The surface this binder covers runs along a helix of the target, across a neighbouring strand and onto nearby loops. The target is a DUF721 domain-containing protein from Roseateles, possibly a single domain of it, and the binder is a minibinder of 74 residues.

Target sequence: MTTRYLPPRPKPAAPEPMDFGQAVSRHGTLAQLGQRLQASQRHLAVISVALPAGMRQFVQAGTLDDQGWTVVAHNAAIATKLRHMQPVLLRLLQEQGLLLEGELRIRVRQS

Starting design: GVVGEHEFELRGISVEEIREFAKQAFKEFPYAVVTLYDDDDNELATADRDNPNFSFEGELPRNIRLRIVLYDPQ

Structure prediction before any mutation:
């Protein structure tokens, strides 16, 4: 299927960051969806300080919900290393006020 | 026509989480279009309600931009 209804505007020159007033006045639900993505990224940024430099590219931010946060490993070997580090990663998150009662879940990327 | 648009800079977000974002967005905005771009503004993938899964081969770059465009129903 083709997407001939693509927006009439070409790629924007410089996107503006979403601000709260704009999101609430036009698309309040969109702001909530975007906030979840940004929160998941924040969790990844926090644990990344403990990851070896060569490992970071193989670790992605996953689902953040009321039960916890999922970190996604590129493969089983990376997941094993993350599981070994899990208590340290959880402590780092908790020191930043994250996952105080939630789980740190580790999953392998689906192909 | 276009009634809104927004863009998110994403770093290290899994494909599964991007797909979940799009799924929720299409529930609220049935005529939305979501497009992923790399740092060079090349289009990597697009999705809408009728084709909600992004089709791409290989791996997403770690740094991407997600743009969502909202259309009214008429």

The target's helix presents Thr29, Leu30, Leu33, Gly34, Leu37 and Gln41, and its strand offers Ala61, Gly62 and Thr63. Every verdict on binding here is computed from the interface of a predicted structure, and nothing is measured. Each variant carries one mutation of the incumbent, the best binder so far, which at first is the starting design.

## Variant 1: D48L

Q: The binder's Asp48 sits in a loop, without lasting contact with the target. How would D48L change engagement?

A: It is predicted to weaken engagement greatly. The variant cannot be placed on the target with confidence, a result the original contacts do not explain.

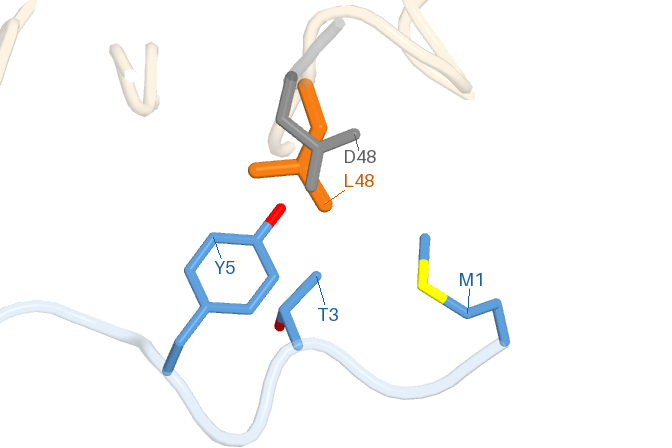
D48L laid onto the incumbent's pose, with the old side chain in gray, the new in orange and target Met1, Thr3 and Tyr5 in blue. Dashes in these pictures mark polar contacts in a single prediction; only those that persist from model to model count as bonds in the text.

## Variant 2: L10F

Q: Leu10, in the binder's first strand, rests against target Leu37. Does the L10F variant bind more tightly than the incumbent?

A: No, far less tightly in the prediction, and no reliable pose emerges. Both side chains are hydrophobic, so the larger, rigid ring is probably a poor fit.

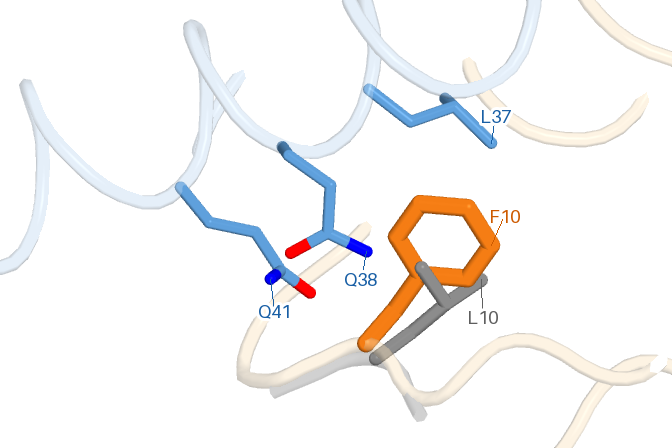
L10F laid onto the incumbent's pose, with target Leu37, Gln38 and Gln41.

## Variant 3: F8S

Q: In the same strand, the binder's Phe8 lies over target Gly34. Could F8S weaken the interaction?

A: Yes, a large loss is predicted. The binder takes a different pose, with its Ser8 against target Leu33. Glycine leaves a hollow on a helix surface, which a ring can fill and serine probably cannot.

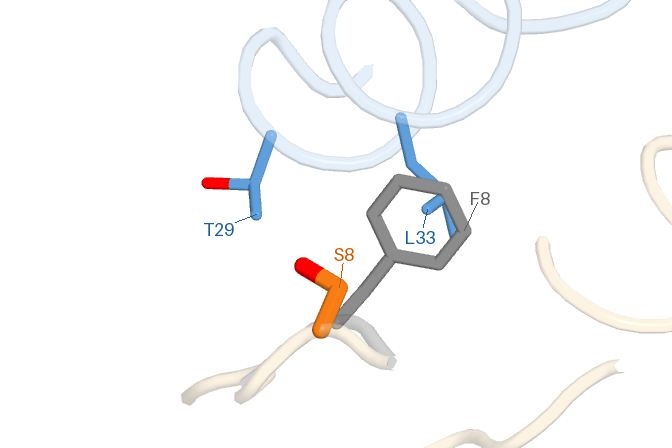
F8S with target Thr29 and Leu33, the old binder laid onto the new pose.

## Variant 4: E9N

Q: Next along the binder's strand, Glu9 only grazes target Gln41. Quickly, does E9N improve binding?

A: No, predicted binding is much worse. Asn9 finds no regular partner, and the pose shifts. Binder Phe21 gains target Leu30, but packing is lost at target Thr29, Gln41 and Arg109, so the cost may be spread across the interface.

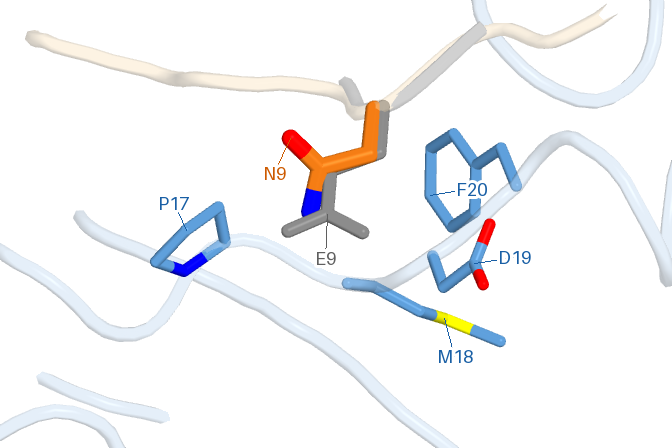
E9N with target Pro17, Met18, Asp19 and Phe20, the old binder laid onto the new pose.

## Variant 5: E43R

Q: Glu43, in a binder loop, brushes target Lys11. Rank E43R against the incumbent: which binds more strongly?

A: The incumbent, by a wide predicted margin. The variant has no dependable placement. Turning a negative charge positive near a lysine may cause repulsion, though so faint a contact is thin evidence.

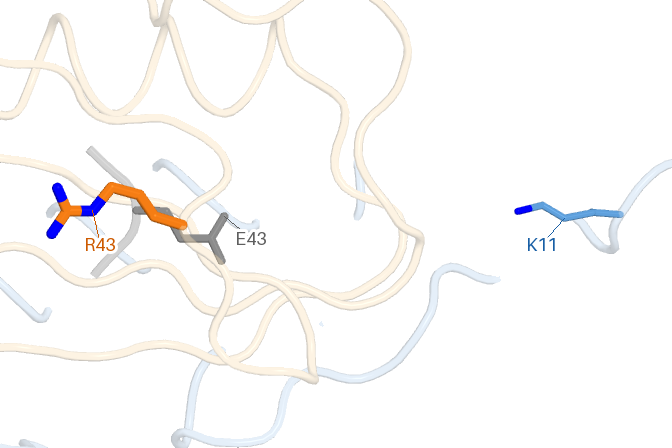
E43R beside target Lys11.

## Variant 6: G12W

Q: The binder's loop residue Gly12 shares a backbone hydrogen bond with target Ala61. Does G12W leave binding unchanged?

A: No, predicted binding goes down. Trp12 keeps that bond and reaches target Leu44, Arg56 and Gln57, but the pose shifts and binder Arg62 loses its hydrogen bonds to the backbone of target Arg56 and Val59. The added bulk seems to disrupt more than it contributes.

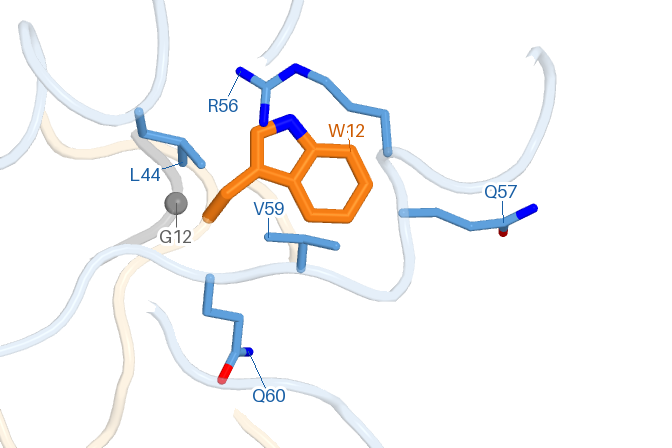
G12W among target Leu44, Arg56, Gln57, Val59 and Gln60.

## Variant 7: E7L

Q: Glu7, in the binder's first strand, has only a glancing contact with target Pro12. How would E7L change engagement?

A: It sharply weakens modelled engagement. Leu7 meets target Leu6, while the binder moves and gives up packing at target Thr29 and Gln41. The new hydrophobic contact may draw it into a poorer position.

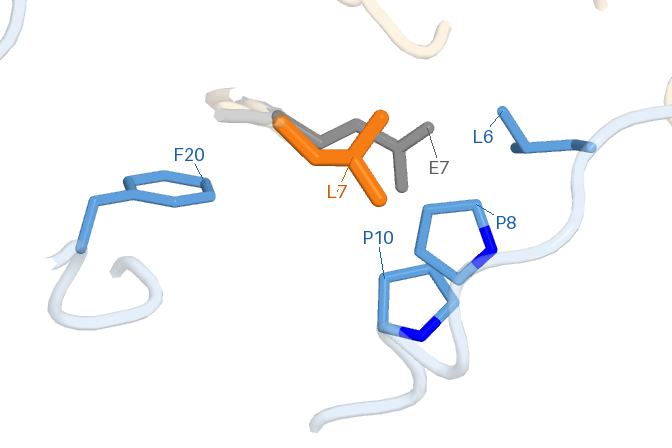
E7L with target Leu6, Pro8, Pro10 and Phe20, the old binder laid onto the new pose.

## Variant 8: G4L

Q: Gly4, early in the binder's first strand, has no consistent target partner. Does the G4L variant bind more tightly than the incumbent?

A: Yes, it is predicted to bind more tightly, and it becomes the incumbent. Leu4 settles against target His27 and Leu30, and in the adjusted pose binder Asp72 forms a salt bridge with target Arg26. Leucine probably helps by covering nonpolar surface that glycine cannot reach.

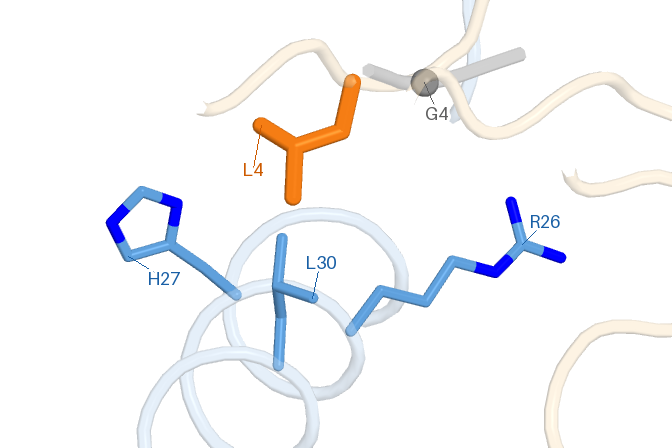
G4L beside target Arg26, His27 and Leu30.

## Variant 9: F8E

Q: The binder's Phe8 still covers target Gly34. Could F8E weaken the interaction?

A: Yes, it is expected to weaken it severely. No trustworthy pose is found. Glutamate removes the ring and brings a charge to a largely nonpolar patch, where shedding its water would probably be costly.

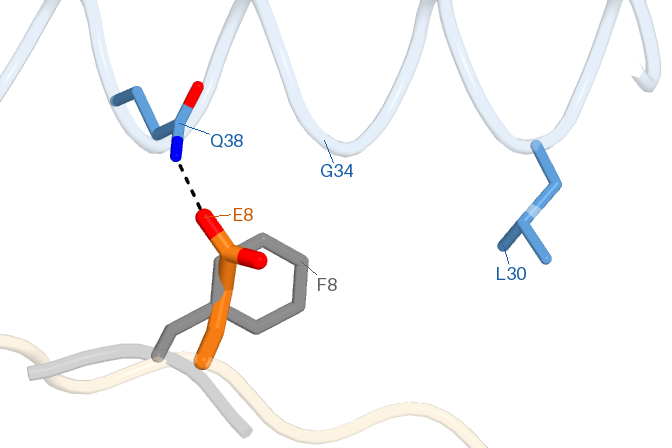
F8E with target Leu30, Gly34 and Gln38.

## Variant 10: E17V

Q: Glu17, in the binder's first helix, touches target Gly62 and Thr63 and hydrogen-bonds to the latter's side chain and backbone. Does E17V improve binding?

A: Yes, predicted binding goes up, and E17V joins G4L in the incumbent. Val17 retains only target Gly62, but the pose shifts and binder Phe8 gains target Leu30 and Leu37. A compact nonpolar residue may permit a closer fit, worth more than the lost hydrogen bonds.

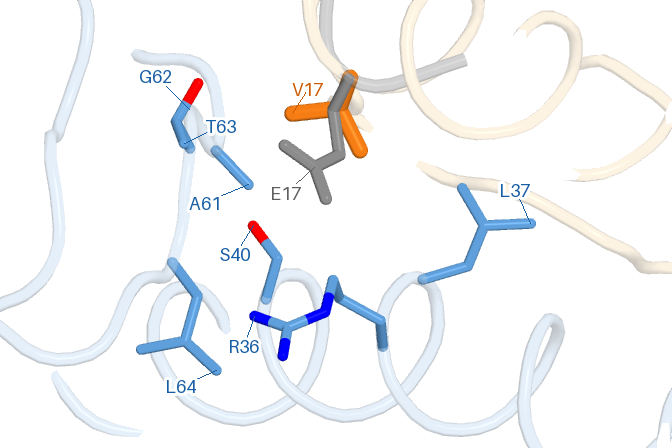
E17V near target Leu37, Ala61, Gly62 and Thr63.

## Variant 11: F21A

Q: One helical turn on, the binder's Phe21 leans on target Leu33 and Leu37. Between F21A and the incumbent, which binds more strongly?

A: The incumbent is predicted to. Ala21 still touches both leucines, but the binder moves and its Phe8 loses target Leu30 and Leu37. New contacts with target His27 apparently cannot make up for the missing ring.

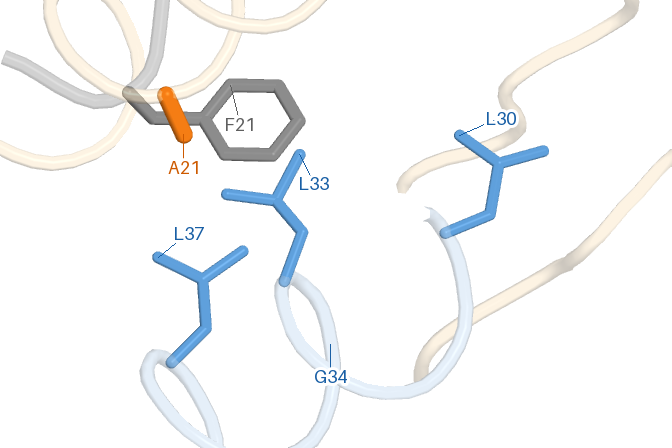
F21A facing target Leu30, Leu33, Gly34 and Leu37.

## Variant 12: H6V

Q: His6, in the binder's first strand, sits against target Leu30. Does H6V leave binding unchanged?

A: Yes, computed binding is about the same, so the incumbent stays. Val6 keeps the contact through a shift in pose, suggesting that it does not depend on histidine's polar ring.

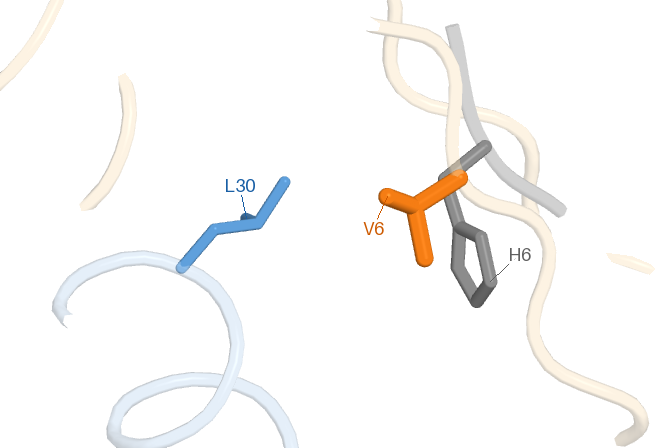
H6V beside target Leu30.

## Variant 13: Q24E

Q: Gln24, on the binder's first helix, lies against target Leu33. How would Q24E change engagement?

A: It leaves predicted engagement essentially unchanged and is not kept. Glu24 hardly reaches that leucine, while in the shifted pose binder Val33 meets target Arg9. The original contact may be minor, or its loss offset.

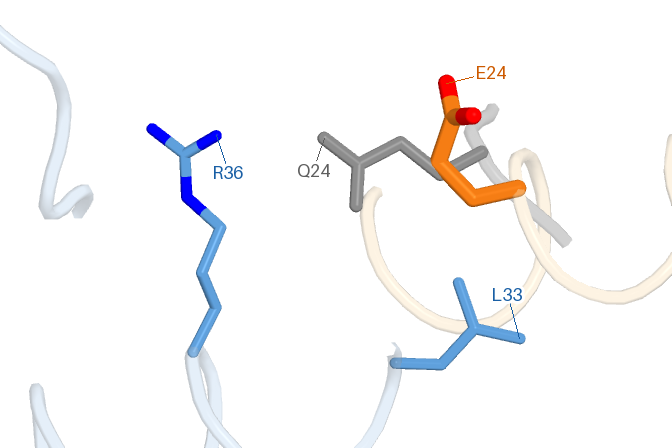
Q24E with target Leu33 and Arg36.

## Variant 14: F21L

Q: Return to the binder's Phe21, on target Leu33 and Leu37. Does the F21L variant bind more tightly than the incumbent?

A: No, it is modelled to bind far less tightly. Leu21 touches the same leucines, though the pose shifts and binder Val3 loses target Arg26. Since alanine also does worse, the flat ring seems to matter. The contacts do not explain why leucine costs more than alanine.

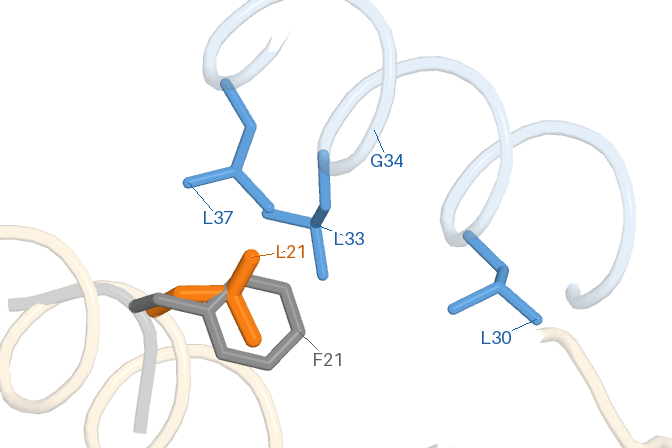
F21L facing target Leu30, Leu33, Gly34 and Leu37.

## Variant 15: A25V

Q: Ala25, in the binder's first helix, just reaches target Leu33. Could A25V weaken the interaction?

A: Unlikely; it is predicted to stay similar, and the incumbent stands. Binder Val25 and Phe29 pick up target Leu30, while binder Leu4 and Phe8 let it go. This looks like an exchange of contacts around one leucine, with little net gain.

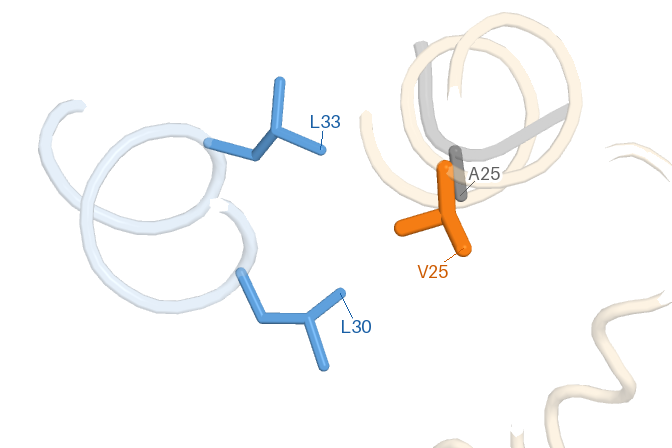
A25V beside target Leu30 and Leu33.

## Variant 16: E28R

Q: Late in that binder helix, Glu28 touches target Thr29. Briefly, does E28R make binding better?

A: No, predicted binding stays about the same, and the mutation is set aside. The pose shifts, but Arg28 touches the same threonine. Against this uncharged partner, the sign of the charge seems to matter little.

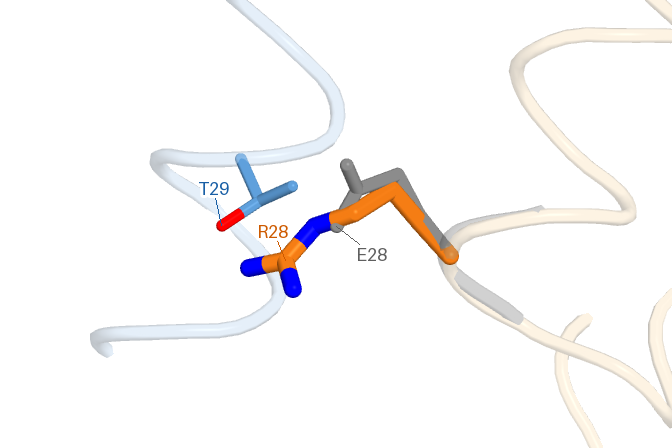
E28R beside target Thr29.

## Variant 17: V3I

Q: Val3, near the start of the binder's first strand, contacts target Arg26. Rank V3I against the incumbent: which binds more strongly?

A: Neither; they look equivalent in the prediction, so valine stays. Ile3 keeps target Arg26 and adds target Met18, while binder Phe8 loses target Leu30. The gain and loss may cancel.

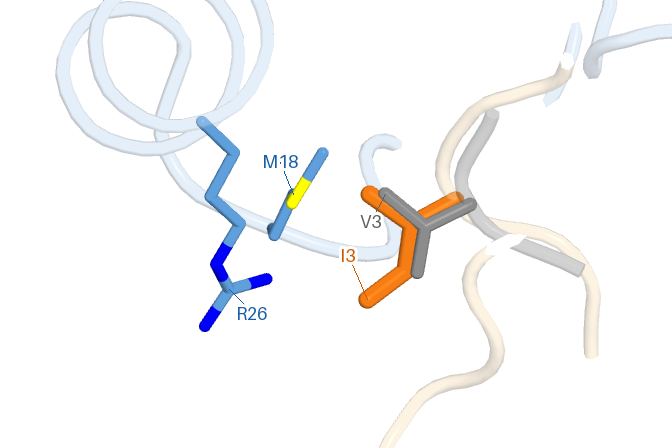
V3I with target Met18 and Arg26.

## Variant 18: F8Y

Q: In the incumbent, Phe8 spans target Leu30, Gly34 and Leu37. Does F8Y leave binding unchanged?

A: Yes, predicted binding is much the same, and phenylalanine is retained. Tyr8 covers target Gly34, Leu37 and Gln38. Set beside serine and glutamate, this suggests that the aromatic ring is what counts and that a hydroxyl can be accommodated.

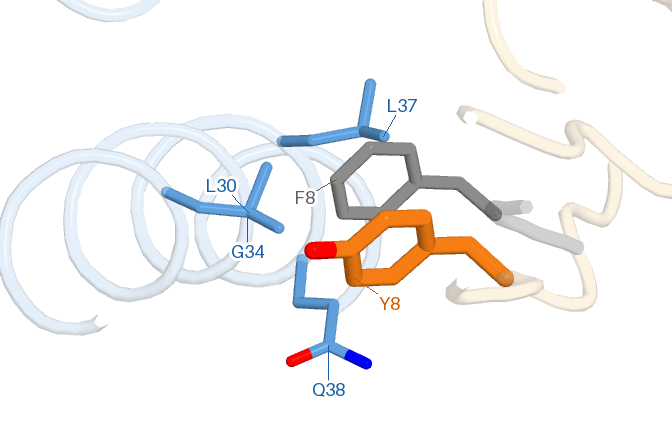
F8Y with target Leu30, Gly34, Leu37 and Gln38.

## Variant 19: Y37F

Q: Tyr37, in the binder's second strand, makes no persistent target contact. How would Y37F change engagement?

A: It leaves computed engagement about where it was, and the incumbent remains. The pose shifts, but Phe37 likewise lacks a stable partner, so the hydroxyl probably contributes little to the interface.

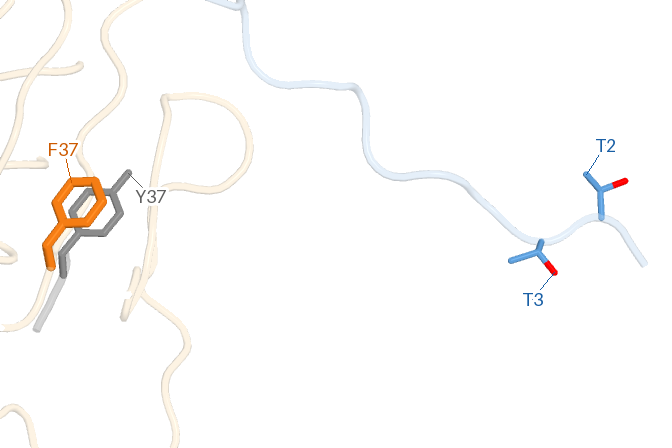
Y37F with target Thr2 and Thr3.

## What this target wants

The best design overall is G4L/E17V, which has a confidently modelled interface and is predicted to bind better than the starting design.

Final design: GVVLEHEFELRGISVEVIREFAKQAFKEFPYAVVTLYDDDDNELATADRDNPNFSFEGELPRNIRLRIVLYDPQ

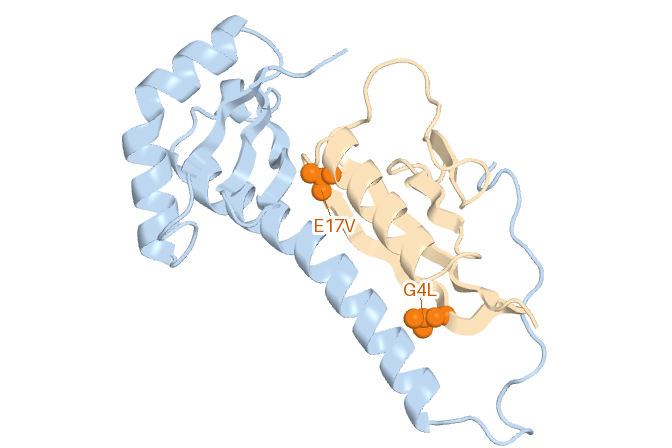
The whole final complex, with the target pale blue, the binder pale orange and the G4L/E17V side chains as orange spheres.

The predictions favor hydrophobic cover over the target's Leu30, Leu33, Gly34 and Leu37. On the binder, that means leucine at position 4, phenylalanine or tyrosine at 8, leucine at 10 and phenylalanine at 21. At binder position 17, facing target Gly62, they prefer compact valine to hydrogen-bonding glutamate.

Around this core, the favored design keeps hydrogen bonds from binder Gly12 and Ser14 to target Ala61, from the backbone of binder Glu9 and Arg11 to target Gln41, and from binder Arg62 to the backbone of target Arg56 and Val59. Binder Glu59 also pairs with target Arg109, though no variant isolates the worth of these polar links. Binder positions 3, 6, 24, 25, 28 and 37 each tolerate the one substitution tried, without predicted gain.

The predictions argue against removing the binder's rings at 8 and 21 or adding bulky ones at 10 and 12. They also favor keeping binder Glu7, Glu9, Glu43 and Asp48. These acidic residues have little or no target contact in the starting design, yet the replacement tried at each brings a large predicted loss.